# Substitutions in an antibody Fv modelled against a thioredoxin-like protein

The target is a thioredoxin-like fold domain-containing protein from Gammaproteobacteria.

Target sequence (residues cited without a prefix): MAFITMVKKLGRDGQPCAKCRDVEARMRREGLFEQIDRVVVAQEGDLDSEGMRLAQIYQVERAPFFLVADSNGDVQIYTVYFKLLREVLRPAETKRSIPPGPLFNPSLVN

Starting Fv (heavy chain H: and light chain L:, each numbered sequentially): VH: EVQLVESGAEVKKPGSSVKVSCMASGGTFSSSAFSWVRQAPGQGLEWMGGISLLYGRKNYAQKFQGRVTITADASTSTVYMELSSLRSEDTAVYYCARGRPDTQFVNGSNEMDVWGQGTTVTVSS VL: QSALTQPASLSGSPGQSITISCSGSSSNIGAYPFVSWYQQHPGKAPKLIIYDVSKRPSGVSDRLSGSKSGTTASLTISGLQAEDEADYYCSSYAIKKGRVFGGGTKLTVL

Folding the sequences together gives this model.
């Protein structure tokens, strides 16, 4: 349900920054890049590029960074890939502890 | 700057197929996204599908799923749209469009920044 | 039958402001900030005039502005001029459907 935008920086030579390349390569190797919906470019030397505008709005100084929008339009910013990974791409599977209802008879438990 | 030049008008019989080409000049072809939009006479715009060349993904509107194929040839900087099993209601102007260079939807569903002039396809018996 | 609903026609006098509405749903305009507007003069290809709800491409007059509230987007044209006489289409990213268009609004400047 989340909508995930990756913002990556391109240098004046048109190449993605080293961190951007590294993070994208990791996502591709692990089959996670297909969870990214939109990629936006912060073009070095062009403050009007959409990625530079987003970096300014959210006061982000690093690339890549991620905007994660829920269905209500609330946006969470991720500037650290491992946090995006844990909270969004591969959230720890949280099983709600189901009390053993039928097997936990109060007369059997002190 | 960026220009999109589409192939010439076509007259087709029902049941046949048409393949429209869209040659891009300027900009970087292999990192772009393209869309196809059609407009029947006197009618509105209708999104047919799109392709992200950078991410190798396509998306087709459900109405055209199974009849439309979008392809690209990087060596000629050309995007194609093929529509099969043509009917008279497929008579329309077919536009190609390129997405904005600083943003790309990975599934190819970009907004349409630069447009070709359109290709008229007439389907009649 | 368009996924987005626009008035079929509107008119205004030179110098006035007009607003074109574009009604969608929670699966398109309500869920995503990816509304665009296109202007089409007779016999011409459409032209992108607004993207991402309210942003203008380079070269588009600041008399044109966009907004959204809930599931409805709006295009406002201030200081109407004869050149604004055209057809106007809204478009939105839609979950699982790619993009959708409104039916178009014919704007007449009297």

All structures and effects described here come from computational predictions assessed at the binding interface, and none has been measured.

Candidate 1. H:P101S, in CDR-H3, is predicted to be neutral relative to the starting design. The proline makes no consistent contact with the target, and the serine only grazes V41. A side chain so marginal to the interface may have little to gain or lose. The starting design remains the parent.

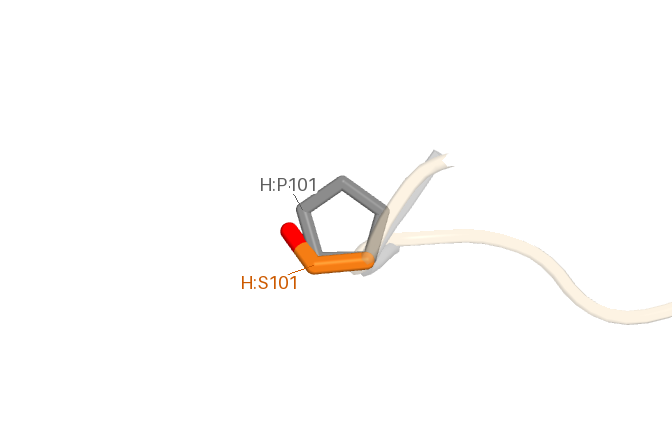
H:P101S, with the old side chain in gray and the new in orange; target residues are blue in the close-ups, though none lies near enough to appear here. Dashes in these pictures mark polar contacts in a single prediction; the discussion ignores those that don't recur across predictions.

Candidate 2. With H:Y55L, in CDR-H2, the design ranks higher than the parent. The tyrosine rests against F33 and V39 of the target. Leucine keeps the V39 contact, gives up F33 and forms a hydrogen bond to R28 through its backbone, as the pose shifts. The smaller aliphatic side chain may let the loop settle into a better position. This candidate becomes the parent.

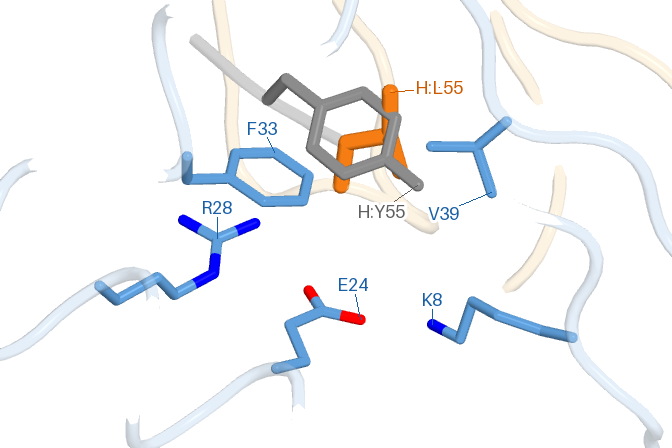
H:Y55L with target residues K8, E24, R28, F33 and V39.

Candidate 3. L:F34D, in CDR-L1, is predicted to be strongly deleterious. The phenylalanine lies against F3 and R38, whereas the aspartate holds no lasting contact, and the pose changes. Although a carboxylate could in principle pair with R38, no such salt bridge appears. The site seems to need a broad nonpolar surface more than a complementary charge, and L:F34 is kept.

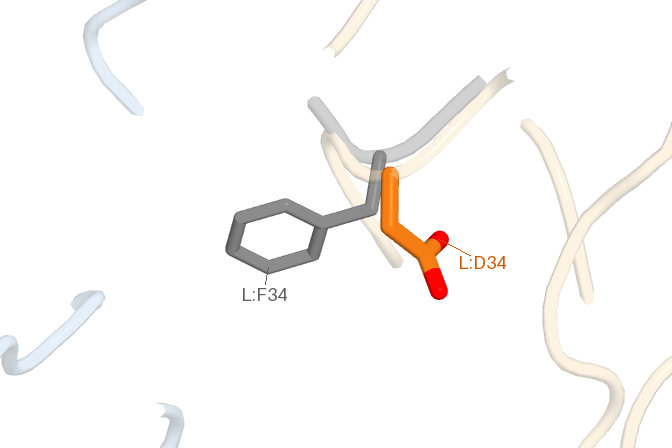
L:F34D, with the earlier binder superimposed on the new pose and no target residue near enough to be drawn.

Candidate 4. The CDR-H3 substitution H:F105M ranks far below the parent. Phenylalanine contacts both F3 and R38, but methionine reaches only R38. Methionine is also hydrophobic, so the loss suggests that shape matters: a flexible chain does not replace the flat ring against F3. The parent is unchanged.

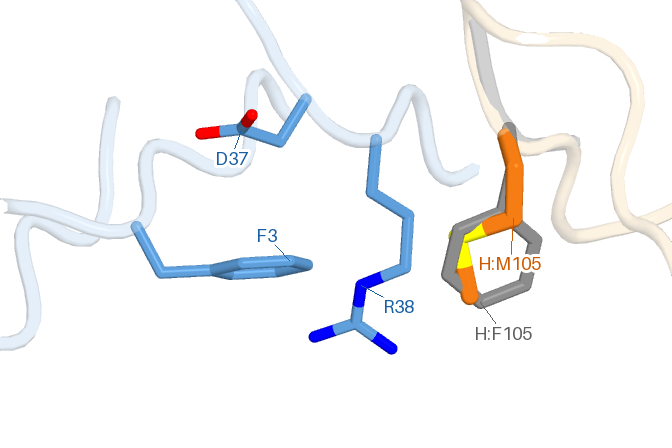
H:F105M with target residues F3, D37 and R38.

Candidate 5. H:L54F, in CDR-H2, leaves the ranking essentially unchanged. Leucine only brushes K8 and V41, while the larger phenylalanine sits firmly against L10 and V41. The contacts do not explain why this added hydrophobic packing brings no predicted benefit. The substitution is not carried forward.

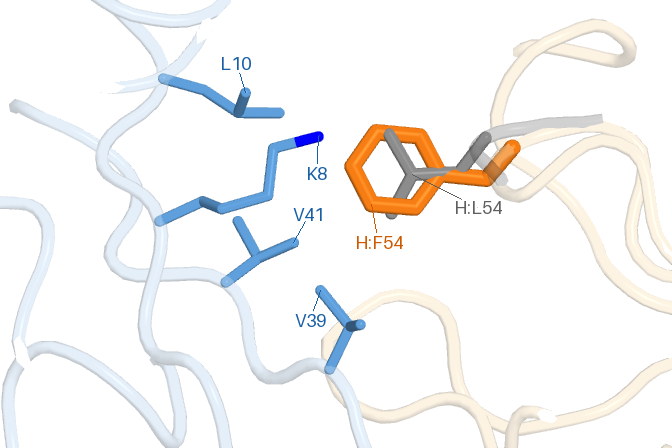
H:L54F with target residues K8, L10, V39 and V41.

Candidate 6. Together, H:P101S in CDR-H3 and L:Y93W in CDR-L3 are predicted to be beneficial. Serine grazes V41, as proline does in this parent, and tryptophan takes over the tyrosine's contact with F3. The larger indole may cover F3 more fully, which would fit the neutral result for H:P101S in candidate 1. However, that test uses a different parent and L:Y93W is never tested alone, so the gain can be assigned only to the pair. Both substitutions enter the parent.

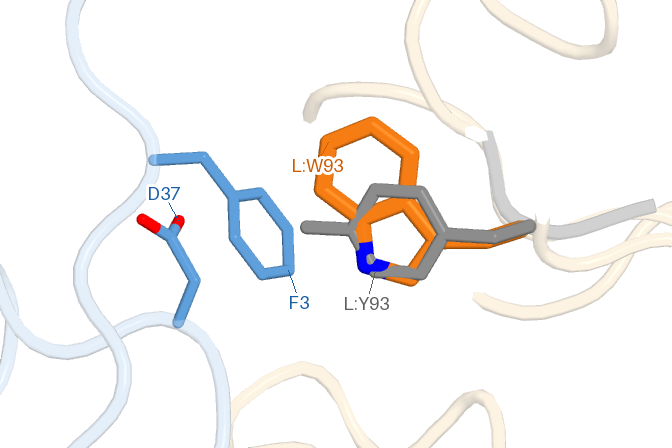
L:Y93W with target residues F3 and D37.

Candidate 7. The design ranks lower with H:R57T, in CDR-H2. Arginine forms a salt bridge with E34 on a target helix. Threonine, short and uncharged, cannot replace it and makes only glancing contact with F33. Loss of the charge pair is the likely cause, and the arginine stays.

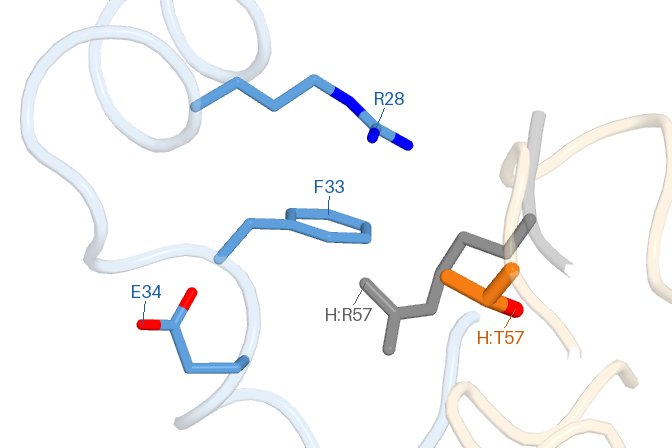
H:R57T with target residues R28, F33 and E34.

Candidate 8. H:Q104E, in CDR-H3, is predicted to be highly deleterious. Both residues form a backbone-to-backbone hydrogen bond with V39, on a target strand. With glutamate, however, the pose shifts and the neighboring H:F105 loses its contact with F3. Because the two side chains are nearly the same size, the new negative charge is the probable source of the disturbance. A residue that binds through its backbone is therefore not necessarily free to vary. The parent retains glutamine.

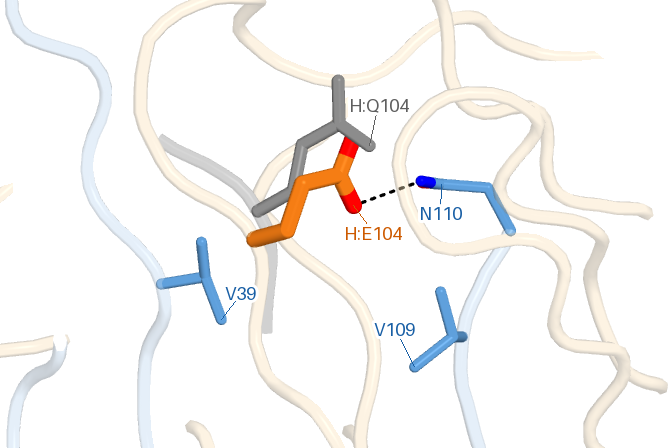
H:Q104E, with the earlier binder superimposed on the new pose, alongside target residues V39, V109 and N110.

Candidate 9. H:V106L, also in CDR-H3, ranks above the parent. Valine contacts F33, I36 and D37 and forms a backbone-to-backbone hydrogen bond with D37. Leucine preserves all of this and extends to R38, although H:T103 loses its own packing against R38. The longer side chain plausibly fills this partly hydrophobic patch more completely while leaving the backbone pairing intact. This candidate is the new parent.

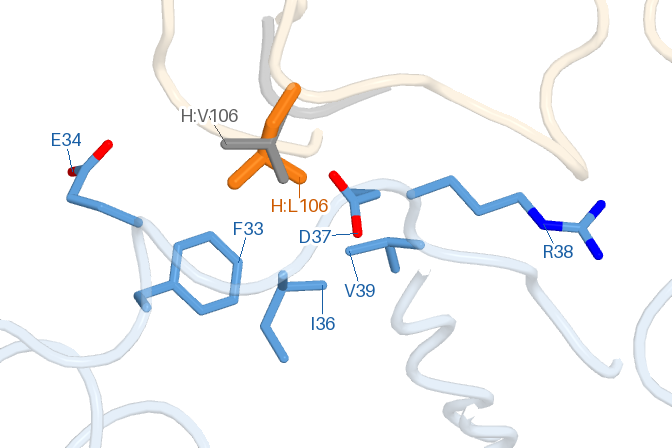
H:V106L with target residues F33, E34, I36, D37, R38 and V39.

Candidate 10. Combining H:Q104E and H:F105Y in CDR-H3 gives a design that ranks much lower. In the parent, these positions supply the backbone bond to V39 and the packing against F3 and R38. The variant cannot be placed reliably on the target, so its contacts are unknown. H:Q104E is already strongly deleterious alone in candidate 8 and could account for the result, leaving the effect of the tyrosine unresolved. Neither substitution is adopted.

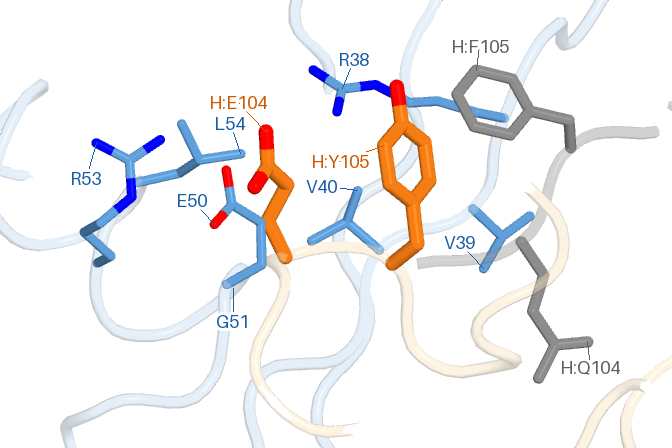
H:Q104E and H:F105Y, superimposed on the parent's pose, with target residues including R38, V39, V40, E50 and R53.

Candidate 11. The pair H:L55F in CDR-H2 and H:R100D in CDR-H3 is predicted to be strongly deleterious. In the parent, H:L55 contacts V39 and bonds to R28 through its backbone, while H:R100 forms a salt bridge with E50. The modelled placement of the variant is too uncertain to interpret. Aspartate could repel E50, and phenylalanine restores aromatic bulk at a position where leucine outranks tyrosine, but the two effects cannot be separated. Both are discarded.

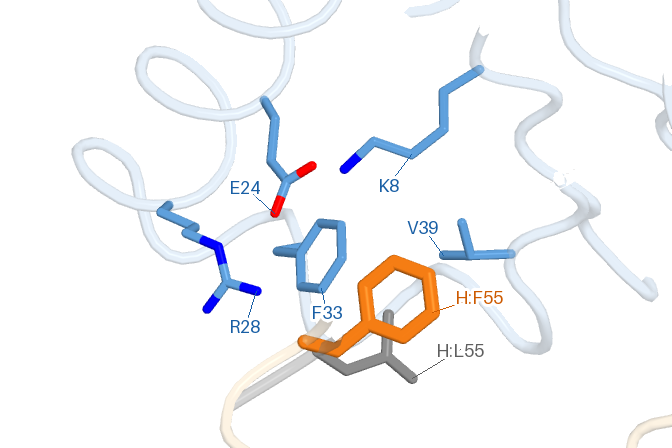
H:L55F, superimposed on the parent's pose, with target residues K8, E24, R28, F33 and V39.

Candidate 12. H:D102T, in CDR-H3, lowers the ranking. Aspartate pairs with the V41 backbone, lies against S49 and E50, and hydrogen-bonds to the E50 backbone. Threonine keeps the V41 and S49 interactions but loses those with E50. The adjacent H:T103 gains a contact with V40 and a hydrogen bond to E50, apparently without making up the difference. A carboxylate may be better suited to accepting a bond from the backbone at the start of this target helix. H:D102 is retained.

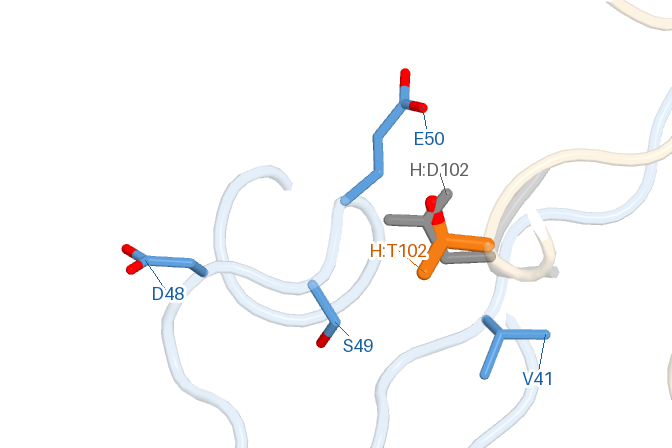
H:D102T with target residues V41, D48, S49 and E50.

Candidate 13. H:L55Y, which restores the starting residue in CDR-H2, ranks far lower than the parent. Tyrosine keeps the V39 contact, regains F33 and hydrogen-bonds to the I36 backbone, but the backbone bond to R28 disappears. Elsewhere, H:L106 loses contact with I36, and the salt bridge between H:R100 and E50 breaks. The ring may compete with H:L106 for space and so unsettle CDR-H3. In agreement with candidate 2, leucine is preferred and stays.

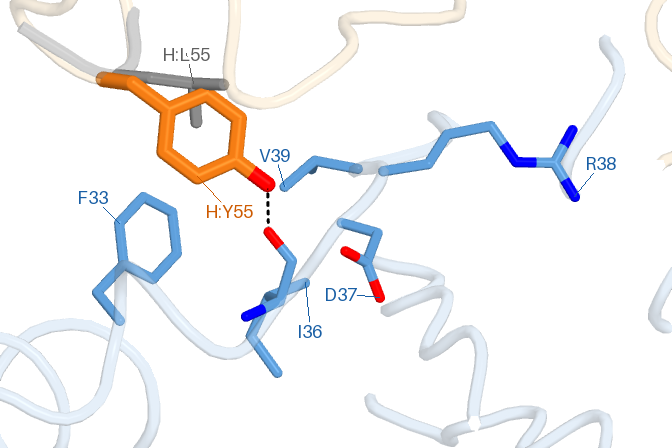
H:L55Y, with the earlier binder superimposed on the new pose, alongside target residues F33, I36, D37, R38 and V39.

Candidate 14. A large deleterious effect is predicted for H:F105D, in CDR-H3. The ring that lies against F3 and R38 gives way to a short, charged side chain, and no dependable binding arrangement emerges. As with L:F34D, the chance of pairing with R38 does not appear to compensate for the lost aromatic surface. The parent stands.

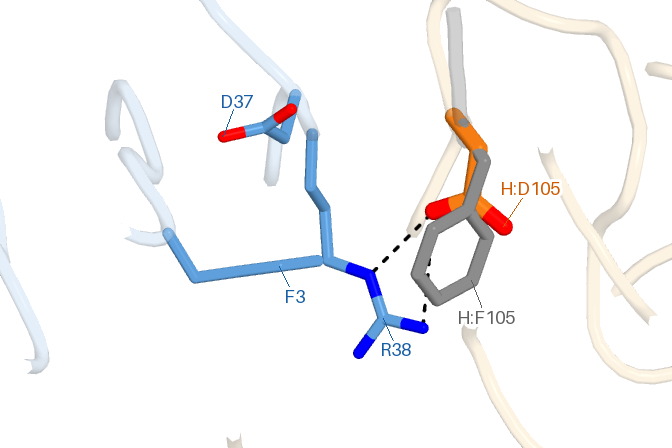
H:F105D with target residues F3, D37 and R38.

Candidate 15. H:F105S, at the same CDR-H3 position, ranks far below the parent. Serine only skims D37 and R38 and does not reach F3, and H:D102 loses its contact with S49. Since methionine, aspartate and serine all rank much lower here despite their different chemistry, the common cause is probably the missing ring. Phenylalanine is kept.

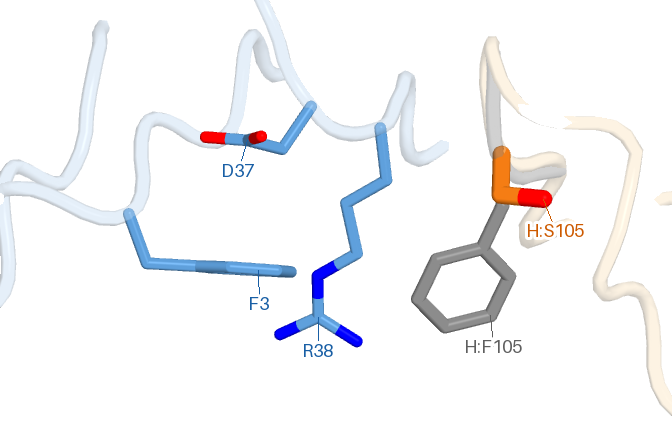
H:F105S with target residues F3, D37 and R38.

The best design overall is candidate 9, which carries H:Y55L, H:P101S, H:V106L and L:Y93W. It ranks far higher than the starting design, and its interface is predicted with confidence.

Final Fv: VH: EVQLVESGAEVKKPGSSVKVSCMASGGTFSSSAFSWVRQAPGQGLEWMGGISLLLGRKNYAQKFQGRVTITADASTSTVYMELSSLRSEDTAVYYCARGRSDTQFLNGSNEMDVWGQGTTVTVSS VL: QSALTQPASLSGSPGQSITISCSGSSSNIGAYPFVSWYQQHPGKAPKLIIYDVSKRPSGVSDRLSGSKSGTTASLTISGLQAEDEADYYCSSWAIKKGRVFGGGTKLTVL

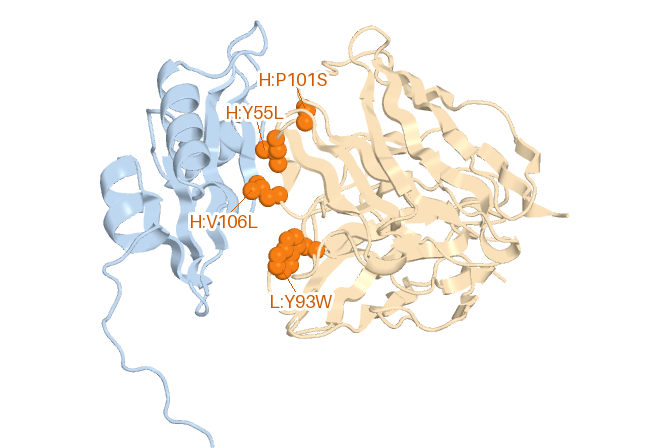
The final complex, with the target in pale blue, the binder in pale orange and the side chains that differ from the start as orange spheres.

The predictions favor a binder whose CDR-H3 runs along the target segment from D37 to V41, with the backbones of H:L106, H:Q104 and H:D102 bonded to D37, V39 and V41, respectively. They also favor aromatic side chains around F3: H:F105 and L:F34, which both contact R38 as well, together with L:Y32 and L:W93. Near F33 and V39, leucine is preferred over valine at H:106 and over tyrosine at H:55.

Among the polar positions, the models favor arginine at H:57 opposite E34, aspartate at H:102 against the E50 backbone, and uncharged glutamine at H:104. H:R100 and L:K55 form salt bridges with E50, although neither is tested alone. The changes to avoid, on these predictions, are loss of the ring at H:105 or L:34, a negative charge at H:104, tyrosine at H:55, and threonine at H:57 or H:102. The substitutions tried singly at H:54 and H:101 make little difference.